# Mutating a minibinder against a GNAT family acetyltransferase

The target is an acetyltransferase (GNAT) family protein from the Telluria group.

Target sequence: MKYVLRTPLPHHHAELGGWISDAEQCLRWAGPALAFPFDSQMLPALLETEVCDSYALVDEDDRLAGFGQIFRREPETGHLGRIIIDPQRRKQGVGQILCKELIDAGAHRHGFRSMTLWVFTDNSAAVRLYSALGFLPEAREGMAGCQFMRLSFAVPDGAD

Starting binder: GEMDELVKAYKEAPPELQAEIKAAKGGTPFDQVRALFQLVEKQGDKFKSIAKLLKALGNAIAIGAGKSEIERLQRRVQEILDRLPLN

Modelled complex:
């Protein structure tokens, strides 16, 4: 299965809205400033901020396989948030593909020197995934049950 | 304006939400955003300024903003909580 990362279309937001089934799942995915239930037609506006970009990982039929946002924390630091995979595609490596594509976008499209995220410590699969991608734990308060992590990009050697 | 409407919304809220808001007064910035946002989100644009502040604090928490920025935003949310009839 080939996947590409693109800007979400309205039908991708509709698919995304269908993945959220209860208030606790919504809170864990989106944080405290998106209340459940929500109208999926309003989801683009509910998720939009001036400081973030939304990304859809789509298959060859333009069906949504995963979603995530990159928040512009600082001029050189991006933050990965609201990461979620199609429930029907979990445990198929889609999460790794999505995160690699988002990291690549952060490094090459946005020019970030580092990226950060929160991960729930009870989500062992996600913790292992982010660790394998090079994220390291960093102490930070504010998100109960979560570990703050950072990936720092290597600076090129300066070779032309 | 918005604060008077928020007091009315709080008084009409289900007991479970009232209790959550009361507990949030001494709680974390995360709990404060969660509790108050539930009160304002269903009211359309009636709480535009309060909703904007809650989103700003929620986003600052979510992106791991610095402690001083979170504290500055939380002080404004705390002022709202102090004006609610929680006792």
């Amino acid at each position: 299965m080939k996947y590409v990362l693109r800007t979400p279309l309205p039908h991708h937001h509709a698919e995304l809205g269908g993945w959220i089934s209860d208030a606790e799942q919504c809170l864990r995915w989106a944080g405290p400033a998106l209340a459940f239930p929500f109208d999926s037609q309003m989801l683009p506006a509910l998720l939009e901020t001036e400081v973030c970009d939304s990304y859809a990982l789509v298959d060859e039929d333009d069906r949504l396989a995963g979603f995530g946002q990159i928040f512009r924390r600082e001029p050189e630091t991006g933050h990965l948030g609201r990461i979620i995979i199609d429930p029907q595609r979990r445990k198929q490596g889609v999460g790794q593909i999505l995160c690699k594509e988002l990291i690549d976008a952060g490094a090459h499209r946005h020019g970030f020197r580092s990226m950060t995220l929160w991960v729930f410590t009870d989500n062992s699969a996600a913790v292992r995934l982010y660790s394998a991608l090079g994220f390291l734990p960093e102490a930070r308060e504010g998100m109960a049950g979560c570990q703050f992590m950072r990936l720092s990009f290597a600076v090129p050697d300066g070779a032309d | 304006g918005e604060m008077d409407e928020l007091v009315k919304a709080y008084k009409e809220a289900p007991p479970e939400l009232q209790a959550e808001i009361k507990a949030a007064k001494g709680g974390t910035p995360f709990d404060q955003v969660r509790a108050l946002f539930q009160l304002v989100e269903k009211q359309g644009d009636k709480f535009k300024s309060i909703a904007k502040l809650l989103k700003a604090l929620g986003n600052a928490i979510a992106i791991g903003a610095g402690k001083s920025e979170i504290e500055r935003l939380q002080r404004r949310v705390q002022e709202i909580l102090d004006r609610l009839p929680l006792n």

Every structure and outcome here is a computed prediction, with no binding measurements behind it.

## 1. N to D at position 59

Mutating the binder from N to D at position 59 leaves predicted binding about level, so the starting design remains the baseline. N59 only grazes target T49 and R82, whereas aspartate forms a salt bridge with R82. Binder E69 also pairs with target R73. These gains may be offset because binder K55 now sits near the like-charged R82, and the binder backbone loses its hydrogen bonds to R73.

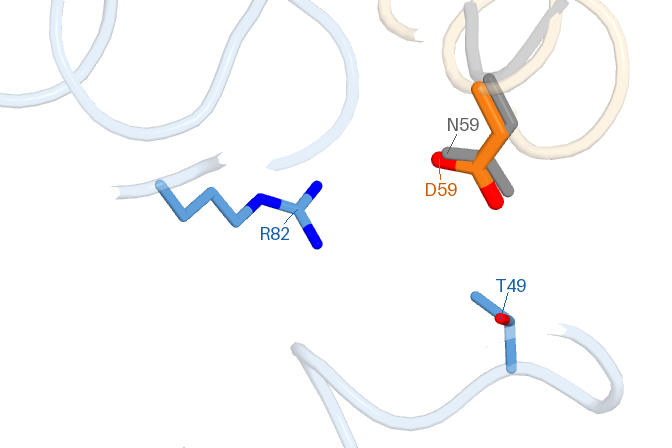
N to D at position 59, with the old side chain gray, the new one orange, and target T49 and R82 blue. Here and below, any dashes link polar atoms that lie close in one sampled model; the description keeps to bonds found in a majority of the models.

## 2. F to M at position 37

F to M at position 37 brings a large predicted gain and becomes the baseline. The phenylalanine, in helix 3, lies against target A33, L34 and A35, while methionine touches only A33. Its neighbours do more, however: binder R34 reaches target P32, and binder E41 meets target L34 and hydrogen bonds to the backbone of A35. A slimmer, flexible side chain may let the helix settle better against this loop.

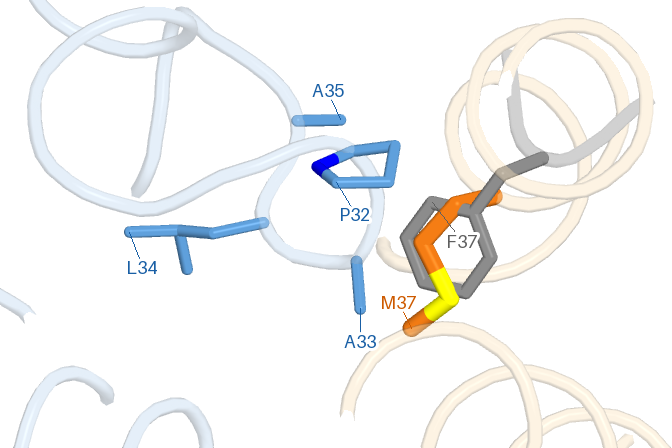
F to M at position 37, beside target P32, A33, L34 and A35.

## 3. K to Y at position 42

The modelled interface deteriorates with K to Y at position 42, and the variant is dropped. The lysine, in a binder loop, rests on target P37 and hydrogen bonds to its backbone. Tyrosine leans on target L46 instead, and binder E41 loses its hold on target L34 and A35. That disturbance next door probably outweighs the new contact.

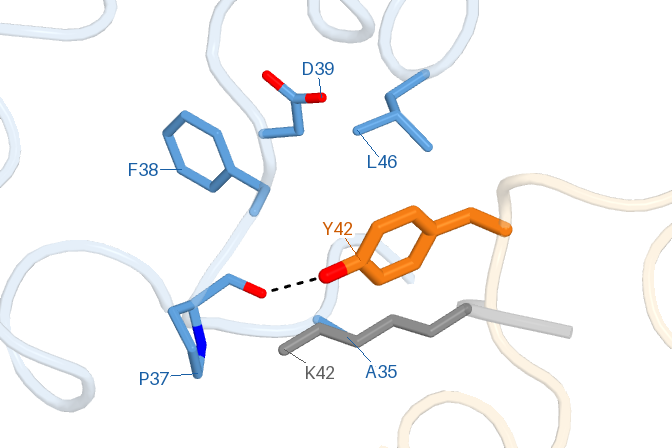
K to Y at position 42 near target A35, P37 and L46, with the old binder laid onto the new pose.

## 4. R to Q at position 34, K to A at position 52

Together, R to Q at position 34 and K to A at position 52 are predicted to diminish binding, so neither is kept. Glutamine preserves the arginine's contacts with target L27 and P32, and position 52 has no lasting target contact before or after. Both mutations remove positive charge, but the contacts do not explain the loss.

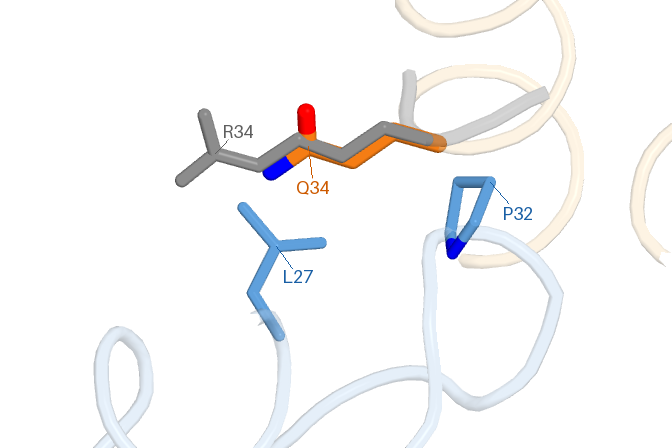
R to Q at position 34, with target L27 and P32.

## 5. R to Q at position 34, L to F at position 54

Pairing R to Q at position 34 with L to F at position 54 gives a large predicted loss, and the baseline stands. This time glutamine retains target L27 but loses P32. Binder L54 brushes target A33, while phenylalanine finds no stable partner on the target. The ring might disturb the binder's own helix packing, though neither mutation is tested alone.

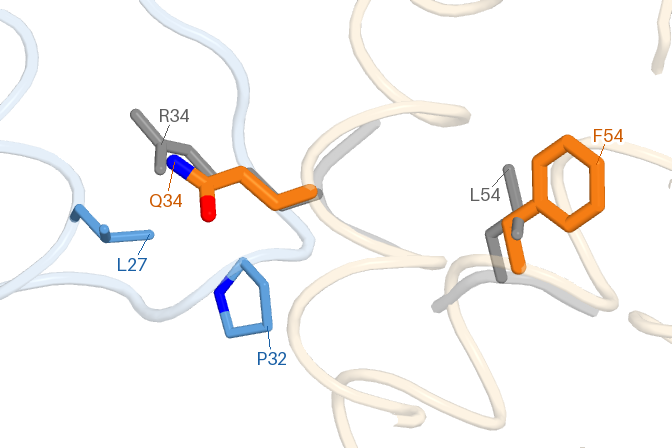
R to Q at position 34 and L to F at position 54, with target L27 and P32.

## 6. I to E at position 63

I to E at position 63 produces a predicted loss and is set aside. At the end of helix 4, isoleucine lies against target strand residues F71, R73 and H79. Glutamate makes a salt bridge with R73 but gives up H79 and the backbone hydrogen bond to R73. The binder shifts, gaining contacts around target G142 while losing some at P32 and A33. A charge pair seems a poor substitute for the nonpolar fit here.

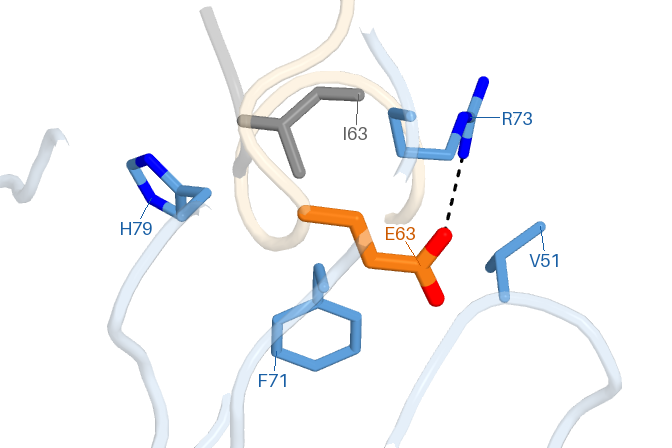
I to E at position 63, among target V51, F71, R73 and H79.

## 7. E to K at position 79

Predicted binding is essentially unchanged by E to K at position 79, so the baseline keeps its glutamate. Neither side chain at this helix 5 site makes a persistent target contact, which probably explains why reversing the charge matters so little.

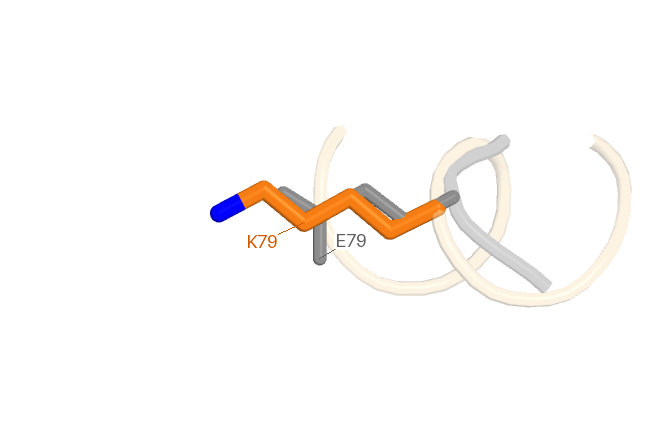
E to K at position 79, with no target residue near enough to draw.

## 8. M to V at position 37, I to E at position 63

With M to V at position 37 and I to E at position 63, the modelled interface deteriorates sharply, and both are discarded. Valine touches target A35 in place of A33, and glutamate again trades target H79 for a salt bridge with R73. Binder F30, R34 and E41 lose target M143, P32 and L34, respectively. Since the glutamate alone costs less, valine probably adds to the damage, perhaps because it is short, branched and less suited to a helix.

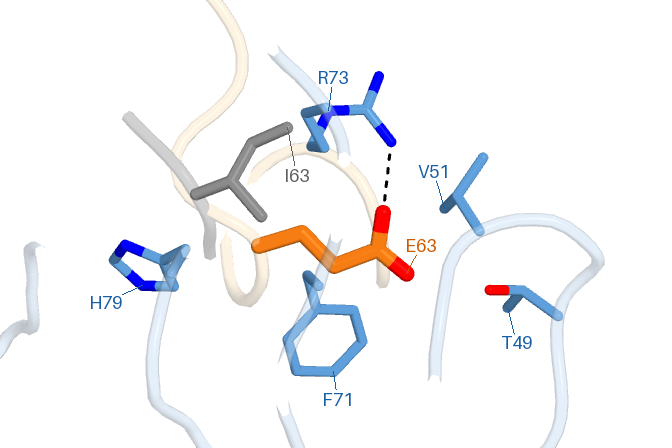
I to E at position 63, with target T49, V51, F71, R73 and H79.

## 9. F to M at position 30, I to T at position 61

A large predicted loss follows F to M at position 30 combined with I to T at position 61, and the baseline is retained. Binder F30 normally nestles among target L27, P32 and M143, while binder I61 also touches M143 and hydrogen bonds through its backbone to target W118. The variant cannot be placed reliably, so its contacts are unknown. Thinning the hydrophobic cover around M143 is a plausible cause.

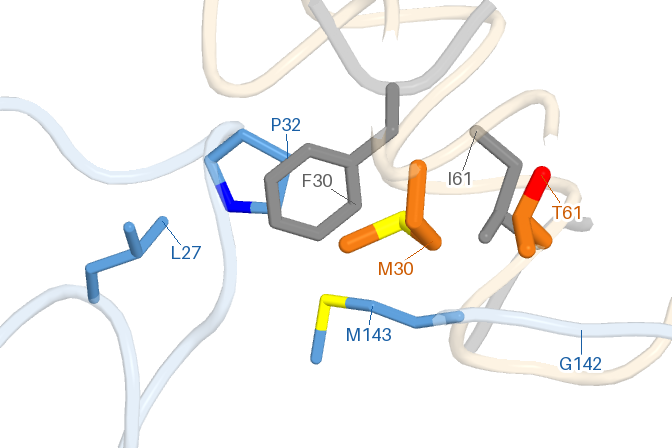
F to M at position 30 and I to T at position 61, near target L27, P32, G142 and M143.

## 10. F to Y at position 30, V to F at position 33

F to Y at position 30 plus V to F at position 33 is predicted to diminish binding greatly, and neither is carried forward. In the baseline, both binder residues contact target P32, with V33 also covering A33. No trustworthy pose emerges for the variant. The added hydroxyl, the larger ring at position 33, or both may crowd this nonpolar patch.

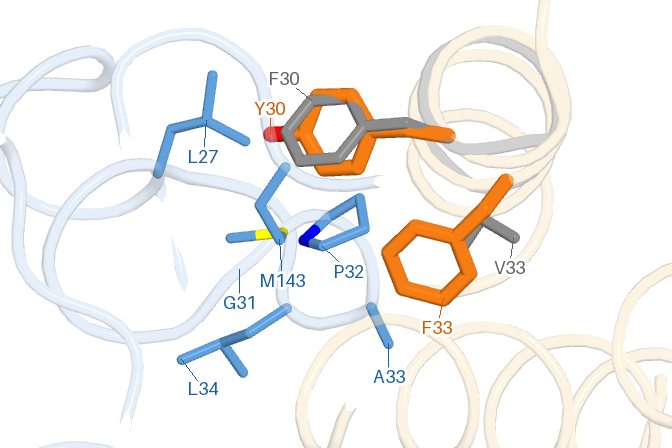
F to Y at position 30 and V to F at position 33, laid onto the earlier pose beside target L27, P32, A33 and M143.

## 11. N to F at position 59

N to F at position 59 causes a large predicted loss and is rejected. Asparagine sits at the fringe of target T49, F71 and R82, and with phenylalanine the binder's placement becomes uncertain. Given that aspartate is tolerated, this site may prefer a small polar residue.

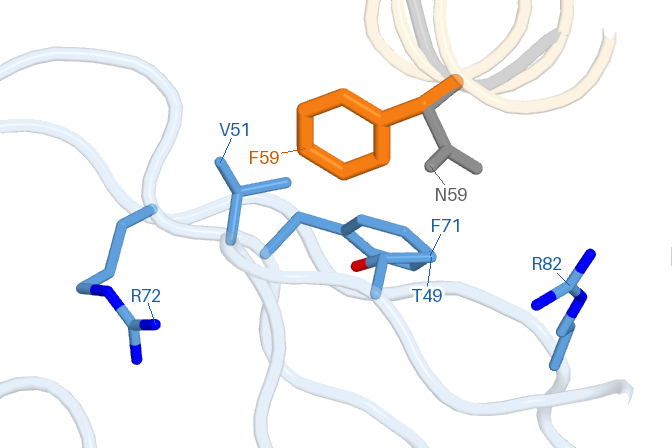
N to F at position 59, laid onto the earlier pose near target T49, F71 and R82.

## 12. A to M at position 62

A to M at position 62 is predicted to boost binding, and it joins M37 in the baseline. Alanine contributes backbone hydrogen bonds to target H79 and W118. Methionine keeps these and extends to target F71 and R82. Its flexible chain appears to fill space that alanine leaves empty, against an aromatic ring and the long arginine side chain.

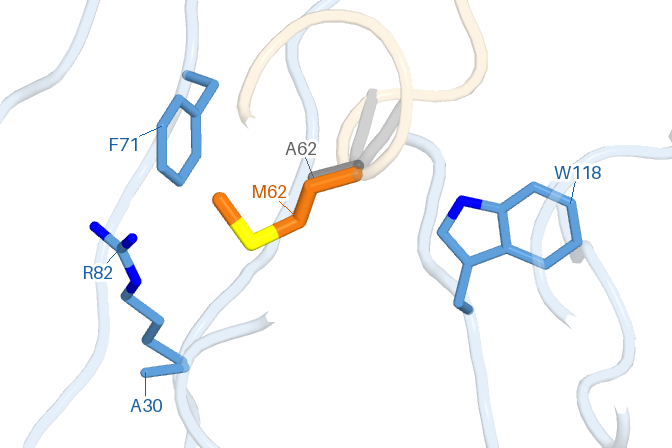
A to M at position 62, with target A30, F71, R82 and W118.

## 13. K to V at position 55, N to Y at position 59

Combining K to V at position 55 with N to Y at position 59 yields a predicted loss, leaving the baseline as it is. Tyrosine lies against target T49, V51 and F71 and hydrogen bonds to R82. Valine, though, merely skims target A33 and cannot replace the lysine's hydrogen bond to the backbone of target A45. Either that missing bond or the bulk at position 59 could outweigh the added contacts.

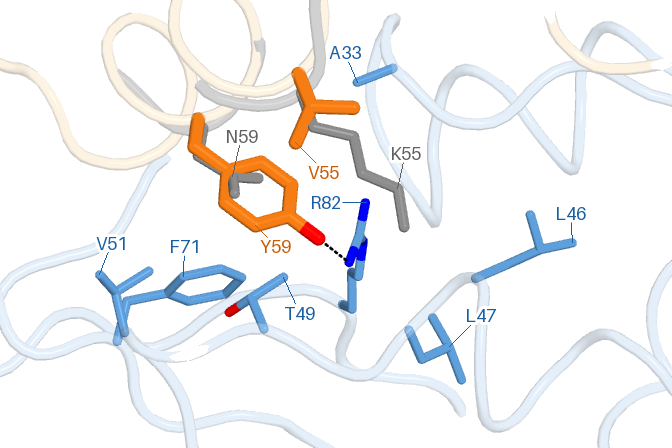
K to V at position 55 and N to Y at position 59, with target A33, T49, V51, F71 and R82.

## 14. I to N at position 63

The modelled interface deteriorates after I to N at position 63, so isoleucine stays. Asparagine still touches target F71, R73 and H79 and hydrogen bonds to R73. However, binder G64 loses its backbone bond to R73, and binder M62 moves from target F71 and R82 to A30, G31 and P32. As with glutamate, a polar replacement seems to seat this end of the helix less well.

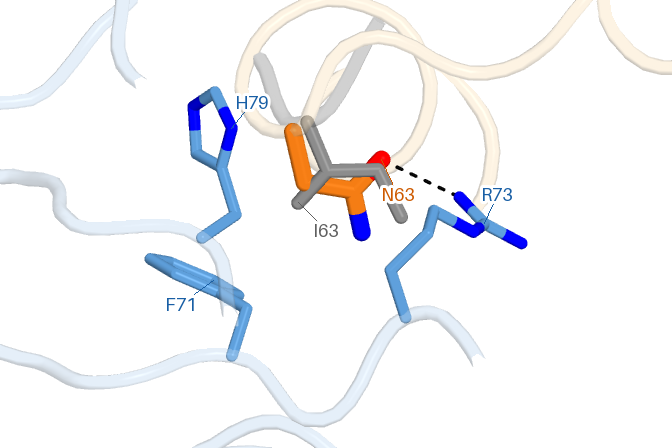
I to N at position 63, against target F71, R73 and H79.

## 15. F to N at position 30

F to N at position 30 is predicted to diminish binding severely and is not adopted. Where the ring spans target L27, P32 and M143, asparagine reaches only P32. Binder I61 also loses target W118 and M143, and binder K42 slips off target P37. This suggests that the large hydrophobic ring supports contacts well beyond its own.

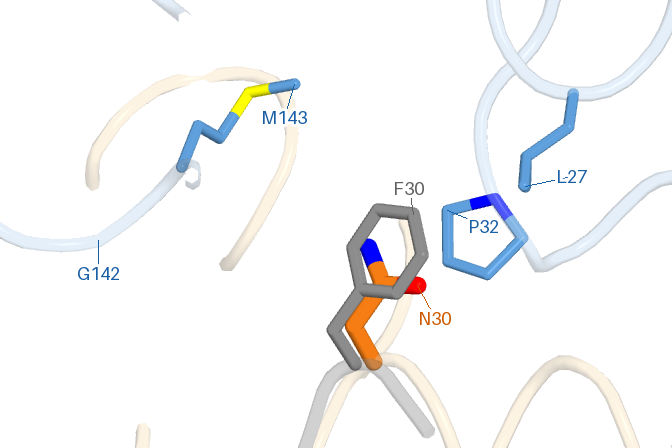
F to N at position 30, with target L27, P32, G142 and M143.

## 16. R to H at position 34, E to Q at position 41

With R to H at position 34 and E to Q at position 41, the modelled interface improves, and both enter the baseline. Histidine keeps target L27 and P32. Glutamine keeps target A35 and L46, including the hydrogen bond to the A35 backbone, but loses target L34. Elsewhere, binder K55 gains a hydrogen bond to the backbone of target E48 and binder M62 reaches target G31, while binder K42 stops resting on target P37. Largely uncharged side chains may suit this nonpolar surface, but the mutations' effects cannot be separated.

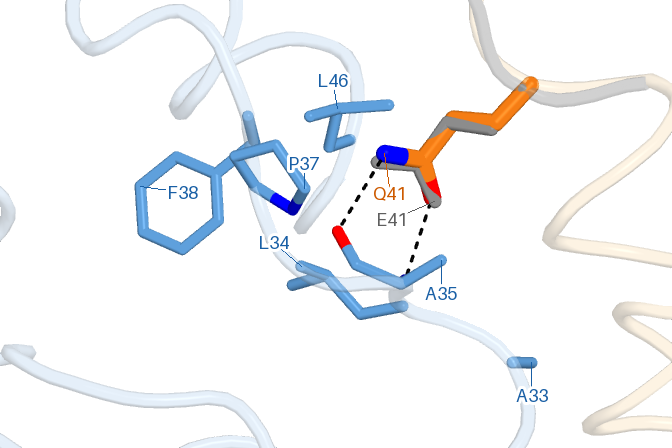
E to Q at position 41, near target L34, A35, P37 and L46.

## 17. H to L at position 34, M to Y at position 62

H to L at position 34 with M to Y at position 62 gives a predicted loss, so the baseline holds. Leucine touches target L27 and P32 just as histidine does. Tyrosine retains the methionine's contacts, adds target A30 and G81, and hydrogen bonds to the backbones of target W29 and R82. These richer contacts do not account for the loss, and either mutation could be responsible.

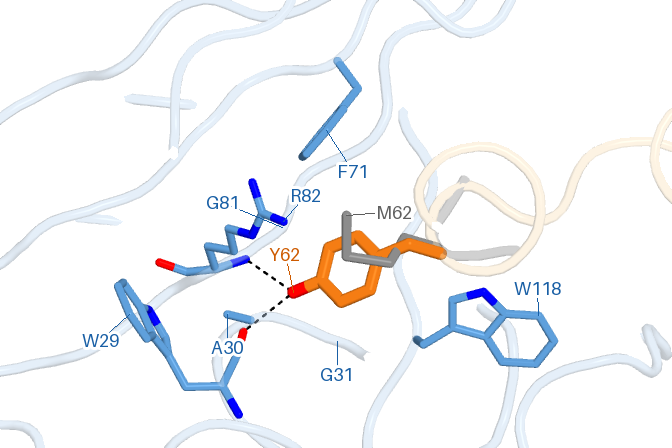
M to Y at position 62, among target W29, A30, G31, F71, G81, R82 and W118.

## What this target wants from a binder

The best design is variant 16, a large predicted gain over the start, with a confidently modelled interface. It carries R to H at position 34, F to M at position 37, E to Q at position 41 and A to M at position 62.

Final binder: GEMDELVKAYKEAPPELQAEIKAAKGGTPFDQVHALMQLVQKQGDKFKSIAKLLKALGNAIMIGAGKSEIERLQRRVQEILDRLPLN

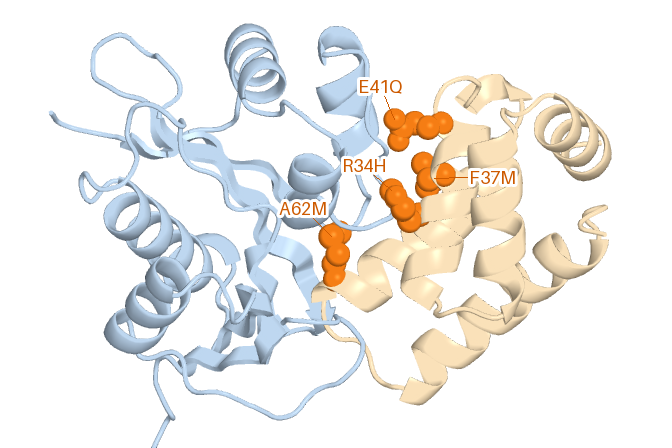
The final complex, with the target pale blue, the binder pale orange and side chains that differ from the start as orange spheres.

Along binder helix 3, the predictions favor hydrophobic side chains of the right size: F30 against target L27, P32 and M143, a compact V33, and a flexible M37 over target A33. Binder H34 and Q41 are favored as a pair, with Q41 hydrogen bonding to the backbone of target A35.

Along helix 4, they favor M62 and I63 against the target surface around F71, and a small polar residue at position 59. Binder K55 bonds to the target backbone, while the backbone of binder residues 61 to 64 bonds to target R73, H79, W118 and R140.

The predictions disfavor a small polar residue at position 30, polar replacements at 63, tyrosine at 42 and phenylalanine at 59. They also caution against judging a mutation by its new salt bridge or hydrogen bond without checking what the neighbouring residues lose.